Mutating a nanobody against a DUF4160 protein

An isoleucine on a helix, with a tyrosine and a glutamate one turn away, marks the site on this target, a DUF4160 domain-containing protein from Cytophagales. The site also takes in a neighbouring loop and strand.

Target sequence: MPTVLYVNGYRFFFWMNEHEPIHIHVEKGKCHARIVLVPDIVVSYNHGFKRNEMRTIMDIIICNYEKIIQSWHNAFNK

Starting binder, a nanobody (VHH): QVQLVESGGGLVQPGGSLRLSCAASGRLFRLIPMNWVRQPPGKGLEWVSGISGSGRITTYADSVEGRFTIIRDNDKKMVYLQMTSLKTEDTAVYYCAKGGTPGNEPYLLYEGQGTQVTVSS

A model of the two together, with the target as the first chain:
Amino acid sequence: MPTVLYVNGYRFFFWMNEHEPIHIHVEKGKCHARIVLVPDIVVSYNHGFKRNEMRTIMDIIICNYEKIIQSWHNAFNK
Amino acid sequence: QVQLVESGGGLVQPGGSLRLSCAASGRLFRLIPMNWVRQPPGKGLEWVSGISGSGRITTYADSVEGRFTIIRDNDKKMVYLQMTSLKTEDTAVYYCAKGGTPGNEPYLLYEGQGTQVTVSS
């Protein structure tokens, strides 16, 4: 579960699951969310992040989308 | 960053038509699902319609299915809501929102002030 990005206290990392769509987890403090990245960028789970925090998280993902996708492929050999 | 600006609302008689517009900015618009939600007077937000990033999948609330059509233009970064056969119950402020699944958990991100639709005689 290595860190893909660490930005503004948000830790972005992958979870081990080779049968699910490309996705990324984000955590800060007690808050945790899961964002599917393909075919669309979709929040699939949010525990504790407020609307402004989710906006910031989505902005970070959008800004780093290609890097995140490449890191996924590198991590899961796909 | 994506900013969302709604327009096209107005006063219309029952049975009339309106087309709402939502202008988006920012990158990767074609990967971001879009939705229309509305807030009737004195009530909470009610999901209306959603469209996938590609535009291939559209969904509608039962109350508007067959009367409203959601459309997107990814080149112009626009979302539209074509409303027909309008009813007084459709009176609300309409917002476009980016993101996820409609329903019990609002994962939708709102950025605009909305546009007022008033359906009355």

Numbering is sequential along each chain and follows no antibody scheme. That isoleucine is target I62, in a helical region that also supplies R51, M54, R55, M58, Y65 and E66. Target P39 to I41 lie in the loop, and V42, V43 and N46 in the strand. All structures and outcomes here are computed predictions, not measurements, and real binding may differ. Each step mutates the working design, the best so far, and is compared with it.

Problem: Binder L28 rests against target I62 and Y65, and binder Y107 against V43, Y45 and N46. What follows from L to I at position 28 with Y to N at position 107?

Solution: Predicted affinity falls sharply, and the starting design stays. No reliable pose emerges. Reshaping the leucine or removing the aromatic ring could each weaken hydrophobic packing.

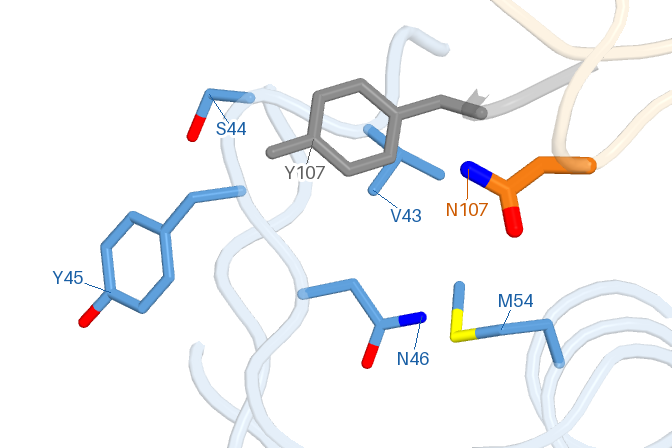
Y to N at position 107, with the old side chain gray, the new one orange and target V43, S44, Y45, N46 and M54 blue. Throughout, dashed lines are the polar contacts of just the one model drawn; some don't hold up in repeat predictions, and the text doesn't count them.

Problem: Binder L31 shares a backbone hydrogen bond with target I41 and lies against I41 and Y65, while binder I32 grazes I62. How do L to K at position 31 and I to F at position 32 fare?

Solution: The pair is predicted to be advantageous and enters the working design. K31 keeps the old contacts and adds a hydrogen bond to the backbone of target P39. F32 settles against target I41 and I62, and the backbone of binder L109 gains a hydrogen bond to target R55. The larger ring may fill space between loop and helix, though this step cannot divide the credit.

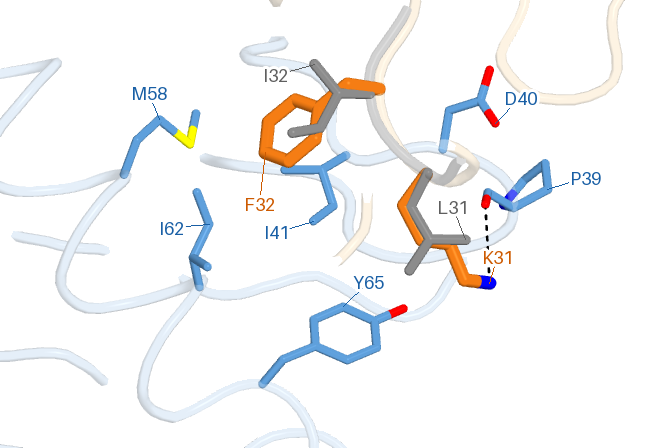
L to K at position 31 and I to F at position 32, with target P39, I41, I62 and Y65.

Problem: Binder R30 only brushes target D40. What does R to N at position 30 do?

Solution: Predicted affinity rises, and the mutation is kept. N30 touches D40 just as lightly, and binder K31 loses its hydrogen bond to target P39, so the contacts do not explain the gain.

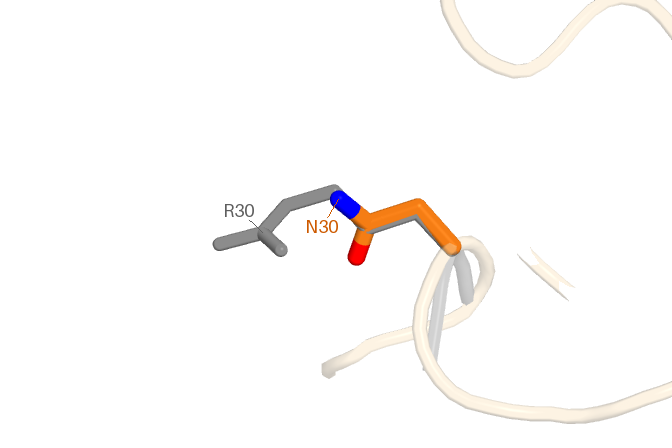
R to N at position 30, with no target residue near enough to draw.

Problem: Binder R27 leans on target I62, hydrogen bonds to its backbone and forms a salt bridge with E66. Binder L28 meets I62 and Y65. What about R to Q at position 27 with L to P at position 28?

Solution: The predicted effect is strongly negative, and both are dropped. The binder can no longer be placed with confidence. Glutamine lacks the charge for a salt bridge and proline restricts the backbone, so either could unsettle this binder loop.

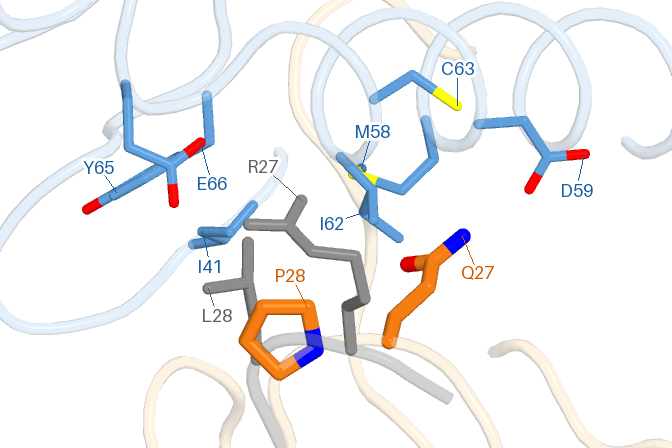
R to Q at position 27 and L to P at position 28, laid onto the earlier pose near target I62, Y65 and E66.

Problem: With the same binder residues still meeting target I62, Y65 and E66, what comes of R to Y at position 27 and L to I at position 28?

Solution: Predicted affinity decreases greatly, leaving the working design unchanged. The pose is uncertain. Tyrosine cannot offer E66 a positive charge, and isoleucine branches closer to the backbone than leucine, which may suit this surface less well.

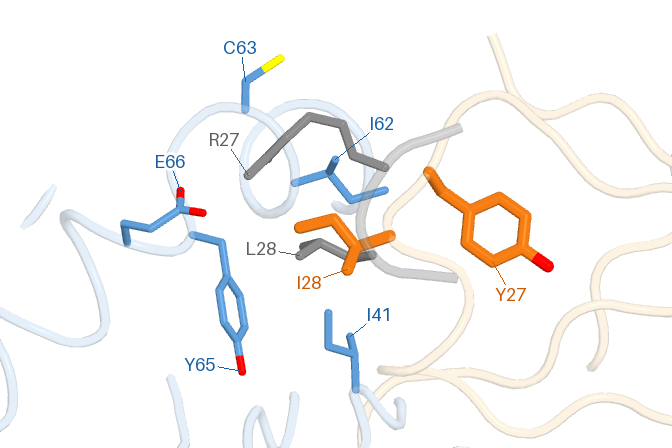
R to Y at position 27 and L to I at position 28, laid onto the earlier pose near target I62, Y65 and E66.

Problem: Binder L28 touches target I62 and Y65, and binder Y107 now lies against V43 and M54. What happens with L to I at position 28 and Y to F at position 107?

Solution: Though conservative, the pair is predicted to be very damaging and is discarded. I28 keeps the same partners, but F107 shifts to target N46. Binder R27 stops packing against I62, and binder L109 loses its backbone bond to R55. The altered branching, the missing hydroxyl or both may change how the binder sits.

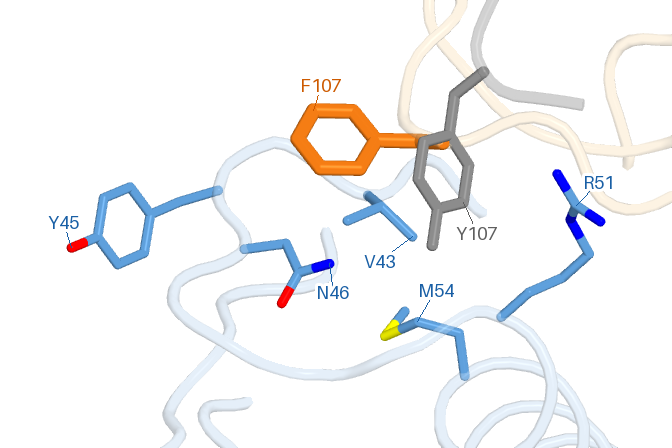
Y to F at position 107, with target V43, N46 and M54.

Problem: Binder R27 engages target I62 and E66, while binder Y107 spans V43 and M54. How does the design respond to R to Y at position 27 and Y to S at position 107?

Solution: Predicted affinity falls steeply, so neither is kept. No dependable pose is found, perhaps because the salt bridge is gone and serine is too small to cover the ring's patch.

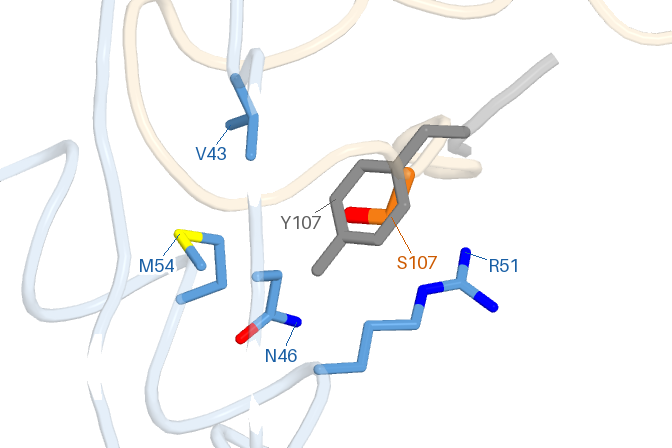
Y to S at position 107, laid onto the earlier pose near target V43, N46, R51 and M54.

Problem: Binder R27 meets target I62 and E66, and binder K31 lies against I41 and Y65, bonded backbone to backbone with I41. What do R to Y at position 27 and K to G at position 31 bring?

Solution: The predicted effect is heavily negative, and the working design stands. The binder's placement is unclear. Glycine could still make the backbone bond, but it adds flexibility and has no side chain to pack, which may compound the loss of the arginine.

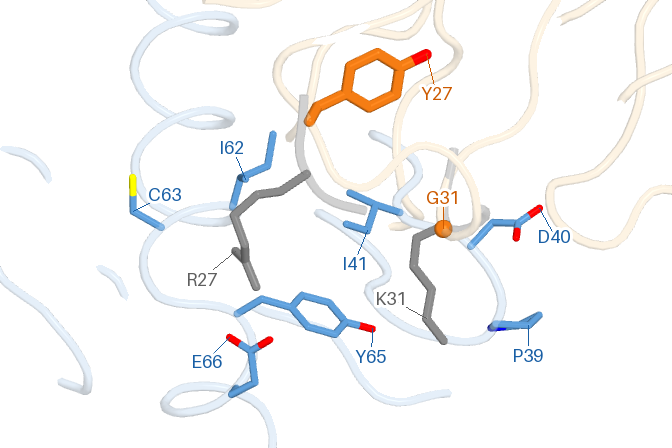
R to Y at position 27 and K to G at position 31, laid onto the earlier pose near target I41, I62, Y65 and E66.

Problem: Binder K31 contacts target I41 and Y65. Binder L109 sits against M54 and M58, its backbone bonded to R55. What results from K to L at position 31 with L to E at position 109?

Solution: The combination is predicted to be severely damaging and is set aside. There is no trustworthy pose to inspect. A plausible cause is the cost of burying a charged glutamate against methionines, although that mutation is not tested alone.

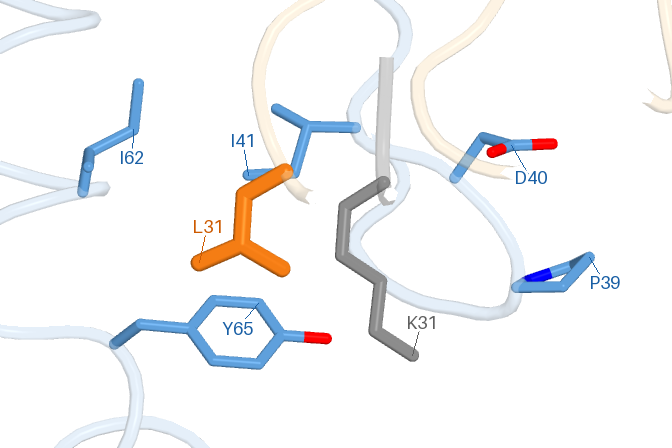
K to L at position 31, with target P39, D40, I41, I62 and Y65.

Problem: Neither binder I57 nor binder P102 touches the target consistently. What is the effect of I to T at position 57 and P to I at position 102?

Solution: Predicted affinity increases, and both are carried forward. T57 still makes no lasting contact, whereas I102 reaches target V43 and S44. Binder R27 loses its packing against I62. New nonpolar contact with the strand, or a loop freed from proline, may help, but a contribution from T57 cannot be excluded.

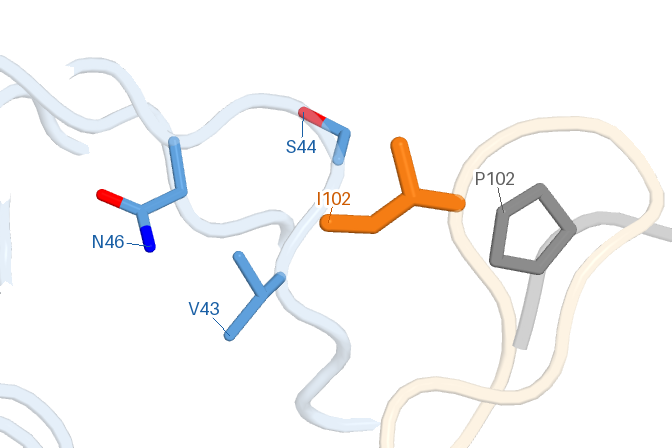
P to I at position 102, with target V43, S44 and N46.

Problem: Binder L28 lies against target I62 and Y65, and the backbone of binder G53 hydrogen bonds to D40. Where do L to V at position 28 and G to N at position 53 lead?

Solution: Predicted affinity falls a long way, and the pair is rejected. No convincing pose appears. Valine may be too short to reach the helix, and asparagine may crowd a turn suited to glycine.

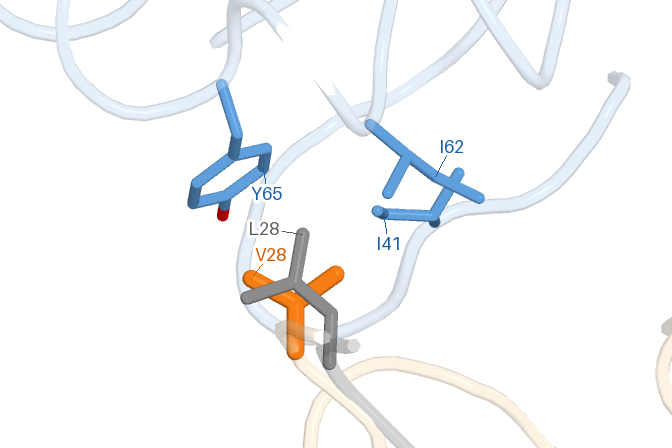
L to V at position 28, with target I41, I62 and Y65.

Problem: Binder K31 still has its backbone bond to target I41 and its packing against I41 and Y65. What does K to L at position 31 do alone?

Solution: It is predicted to be tolerated, with about the same result, and the working design keeps K31. L31 makes the same contacts, although binder E111 loses its salt bridge with target R55. Leucine and the nonpolar stem of lysine probably serve alike here. This hints that F32 matters more in the earlier gain, and E109 in the earlier loss, though the surrounding sequence has since changed.

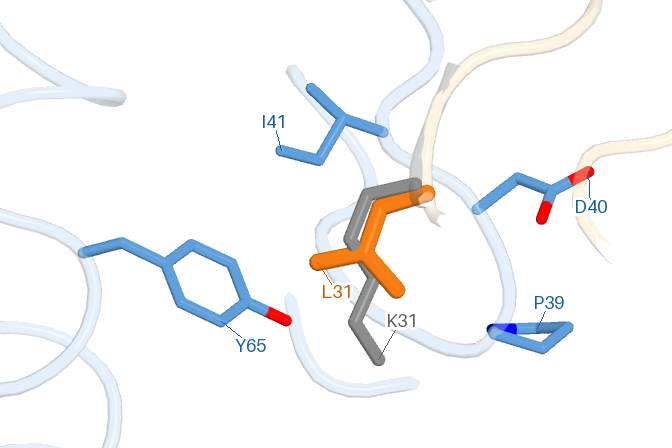
K to L at position 31, with target P39, D40, I41 and Y65.

Problem: Binder M34 has no persistent target contact, and binder T101 skims target V42 and V43. How do M to I at position 34 and T to G at position 101 turn out?

Solution: The predicted effect is positive, and both join the working design. I34 stays off the interface and G101 only grazes V42, but nearby contacts rearrange. Binder G99 gains a backbone-to-backbone hydrogen bond with target V43, and binder Y107 and L109 add packing against N46 and R55 respectively. Binder I102 leaves V43 and S44, and Y107 leaves M54. Glycine may let the loop align with the target strand, while I34 could act through the nanobody's interior.

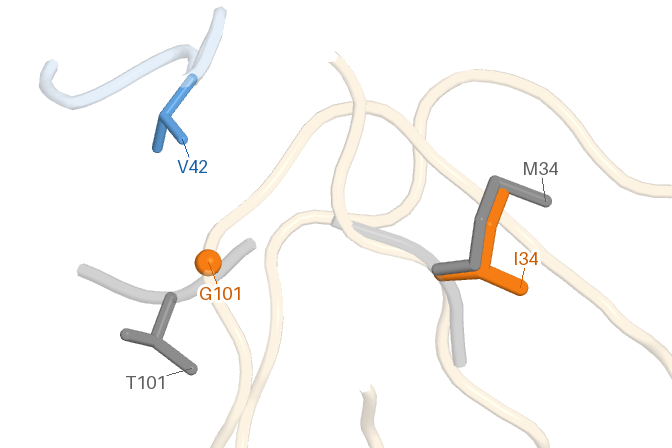
T to G at position 101 and M to I at position 34, with the old binder laid onto the new pose near target V42.

Problem: Binder S54 lightly touches target D40. Binder Y107 rests on V43 and N46 and hydrogen bonds to N46. What follows from S to F at position 54 with Y to G at position 107?

Solution: Predicted affinity decreases sharply, and neither is retained. Neither new residue holds a target contact, and binder L109 and Y110 lose interactions with target R55. Removing the ring probably leaves this loop less well supported, though the bulky F54 may also interfere.

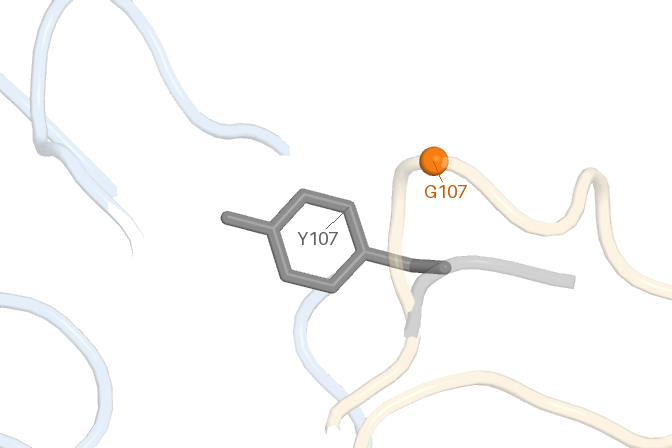
Y to G at position 107, with the old binder laid onto the new pose and no target residue near enough to draw.

Problem: Binder L108 brushes target R51. Binder L109 nestles among M54, R55 and M58, its backbone bonded to R51 and R55. What about L to Q at position 108 and L to Q at position 109?

Solution: This is predicted to be highly damaging, so both leucines stay. Q108 has no stable contact and Q109 only skims the old partners. Binder Y110 loses its contacts with target M58 and D59, and Y107 its hydrogen bond to N46, although binder R27 and Y107 gain packing against I62 and Y45 respectively. Polar amides seem poorly matched to this methionine-rich surface.

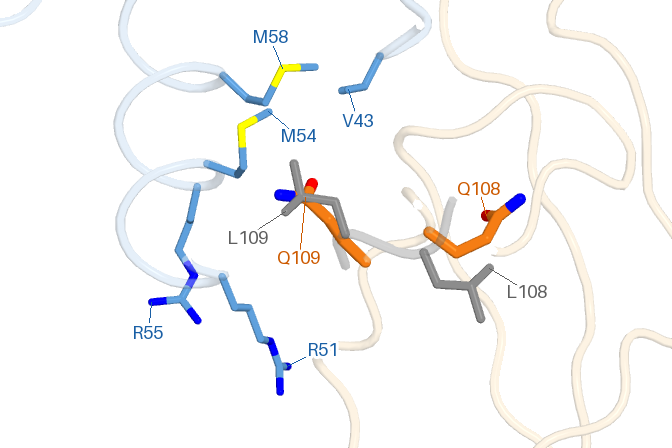
L to Q at positions 108 and 109, with target R51, M54, R55 and M58.

Problem: Binder S52 makes glancing contact with target D40. What does S to H at position 52 change?

Solution: Predicted affinity falls, and serine is kept. H52 still only grazes D40. The backbone bond with target V43 moves from binder G99 to G100, and the backbone of binder L108 gains a bond to R51. The larger ring may nudge the neighbouring loop, but the contacts give no clear explanation.

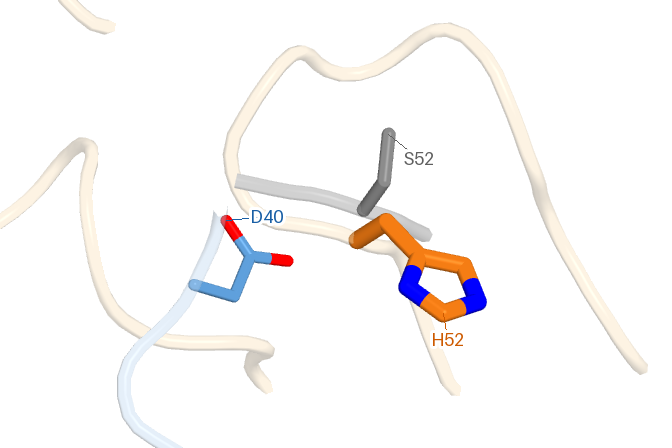
S to H at position 52, with target D40.

The best design overall carries N30, K31, F32, I34, T57, G101 and I102. Together these mutations are predicted to be strongly advantageous over the start, and the interface is modelled with confidence.

Final sequence: QVQLVESGGGLVQPGGSLRLSCAASGRLFNKFPINWVRQPPGKGLEWVSGISGSGRTTTYADSVEGRFTIIRDNDKKMVYLQMTSLKTEDTAVYYCAKGGGIGNEPYLLYEGQGTQVTVSS

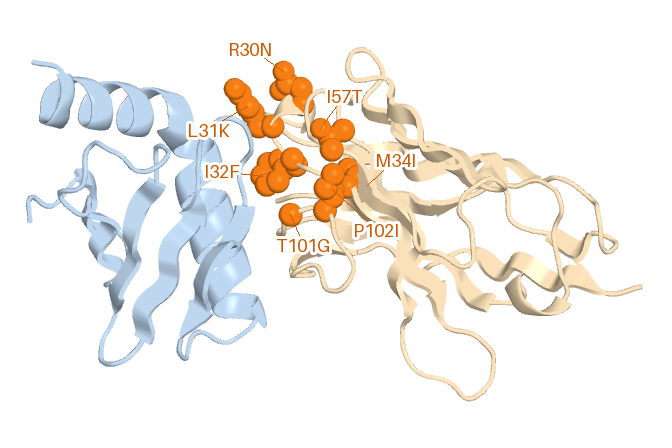
The whole final complex, with the target pale blue, the binder pale orange and the side chains that differ from the start as orange spheres.

The predictions favor a binder that covers this target's hydrophobic patches and pairs with the charges around them. Near target I41, I62 and Y65, that means leucine at binder position 28, a side chain with a nonpolar stretch at 31 (lysine or leucine), phenylalanine at 32, and arginine at 27 to meet target E66. Near target M54 and M58, it means binder L109 and Y110, with binder E111 pairing with target R51 and R55. Along the target's loop and strand, binder P33 and Y107 supply packing, while G53 and G99 bond through their backbones to D40 and V43. Positions with little contact can also matter, as the predicted preference for asparagine over arginine at 30 shows.

The predictions disfavor histidine at binder position 52. They also argue against removing the charge at 27, reshaping L28, replacing G53 or Y107, and putting polar or charged side chains at 109, although each of these warnings rests on paired mutations.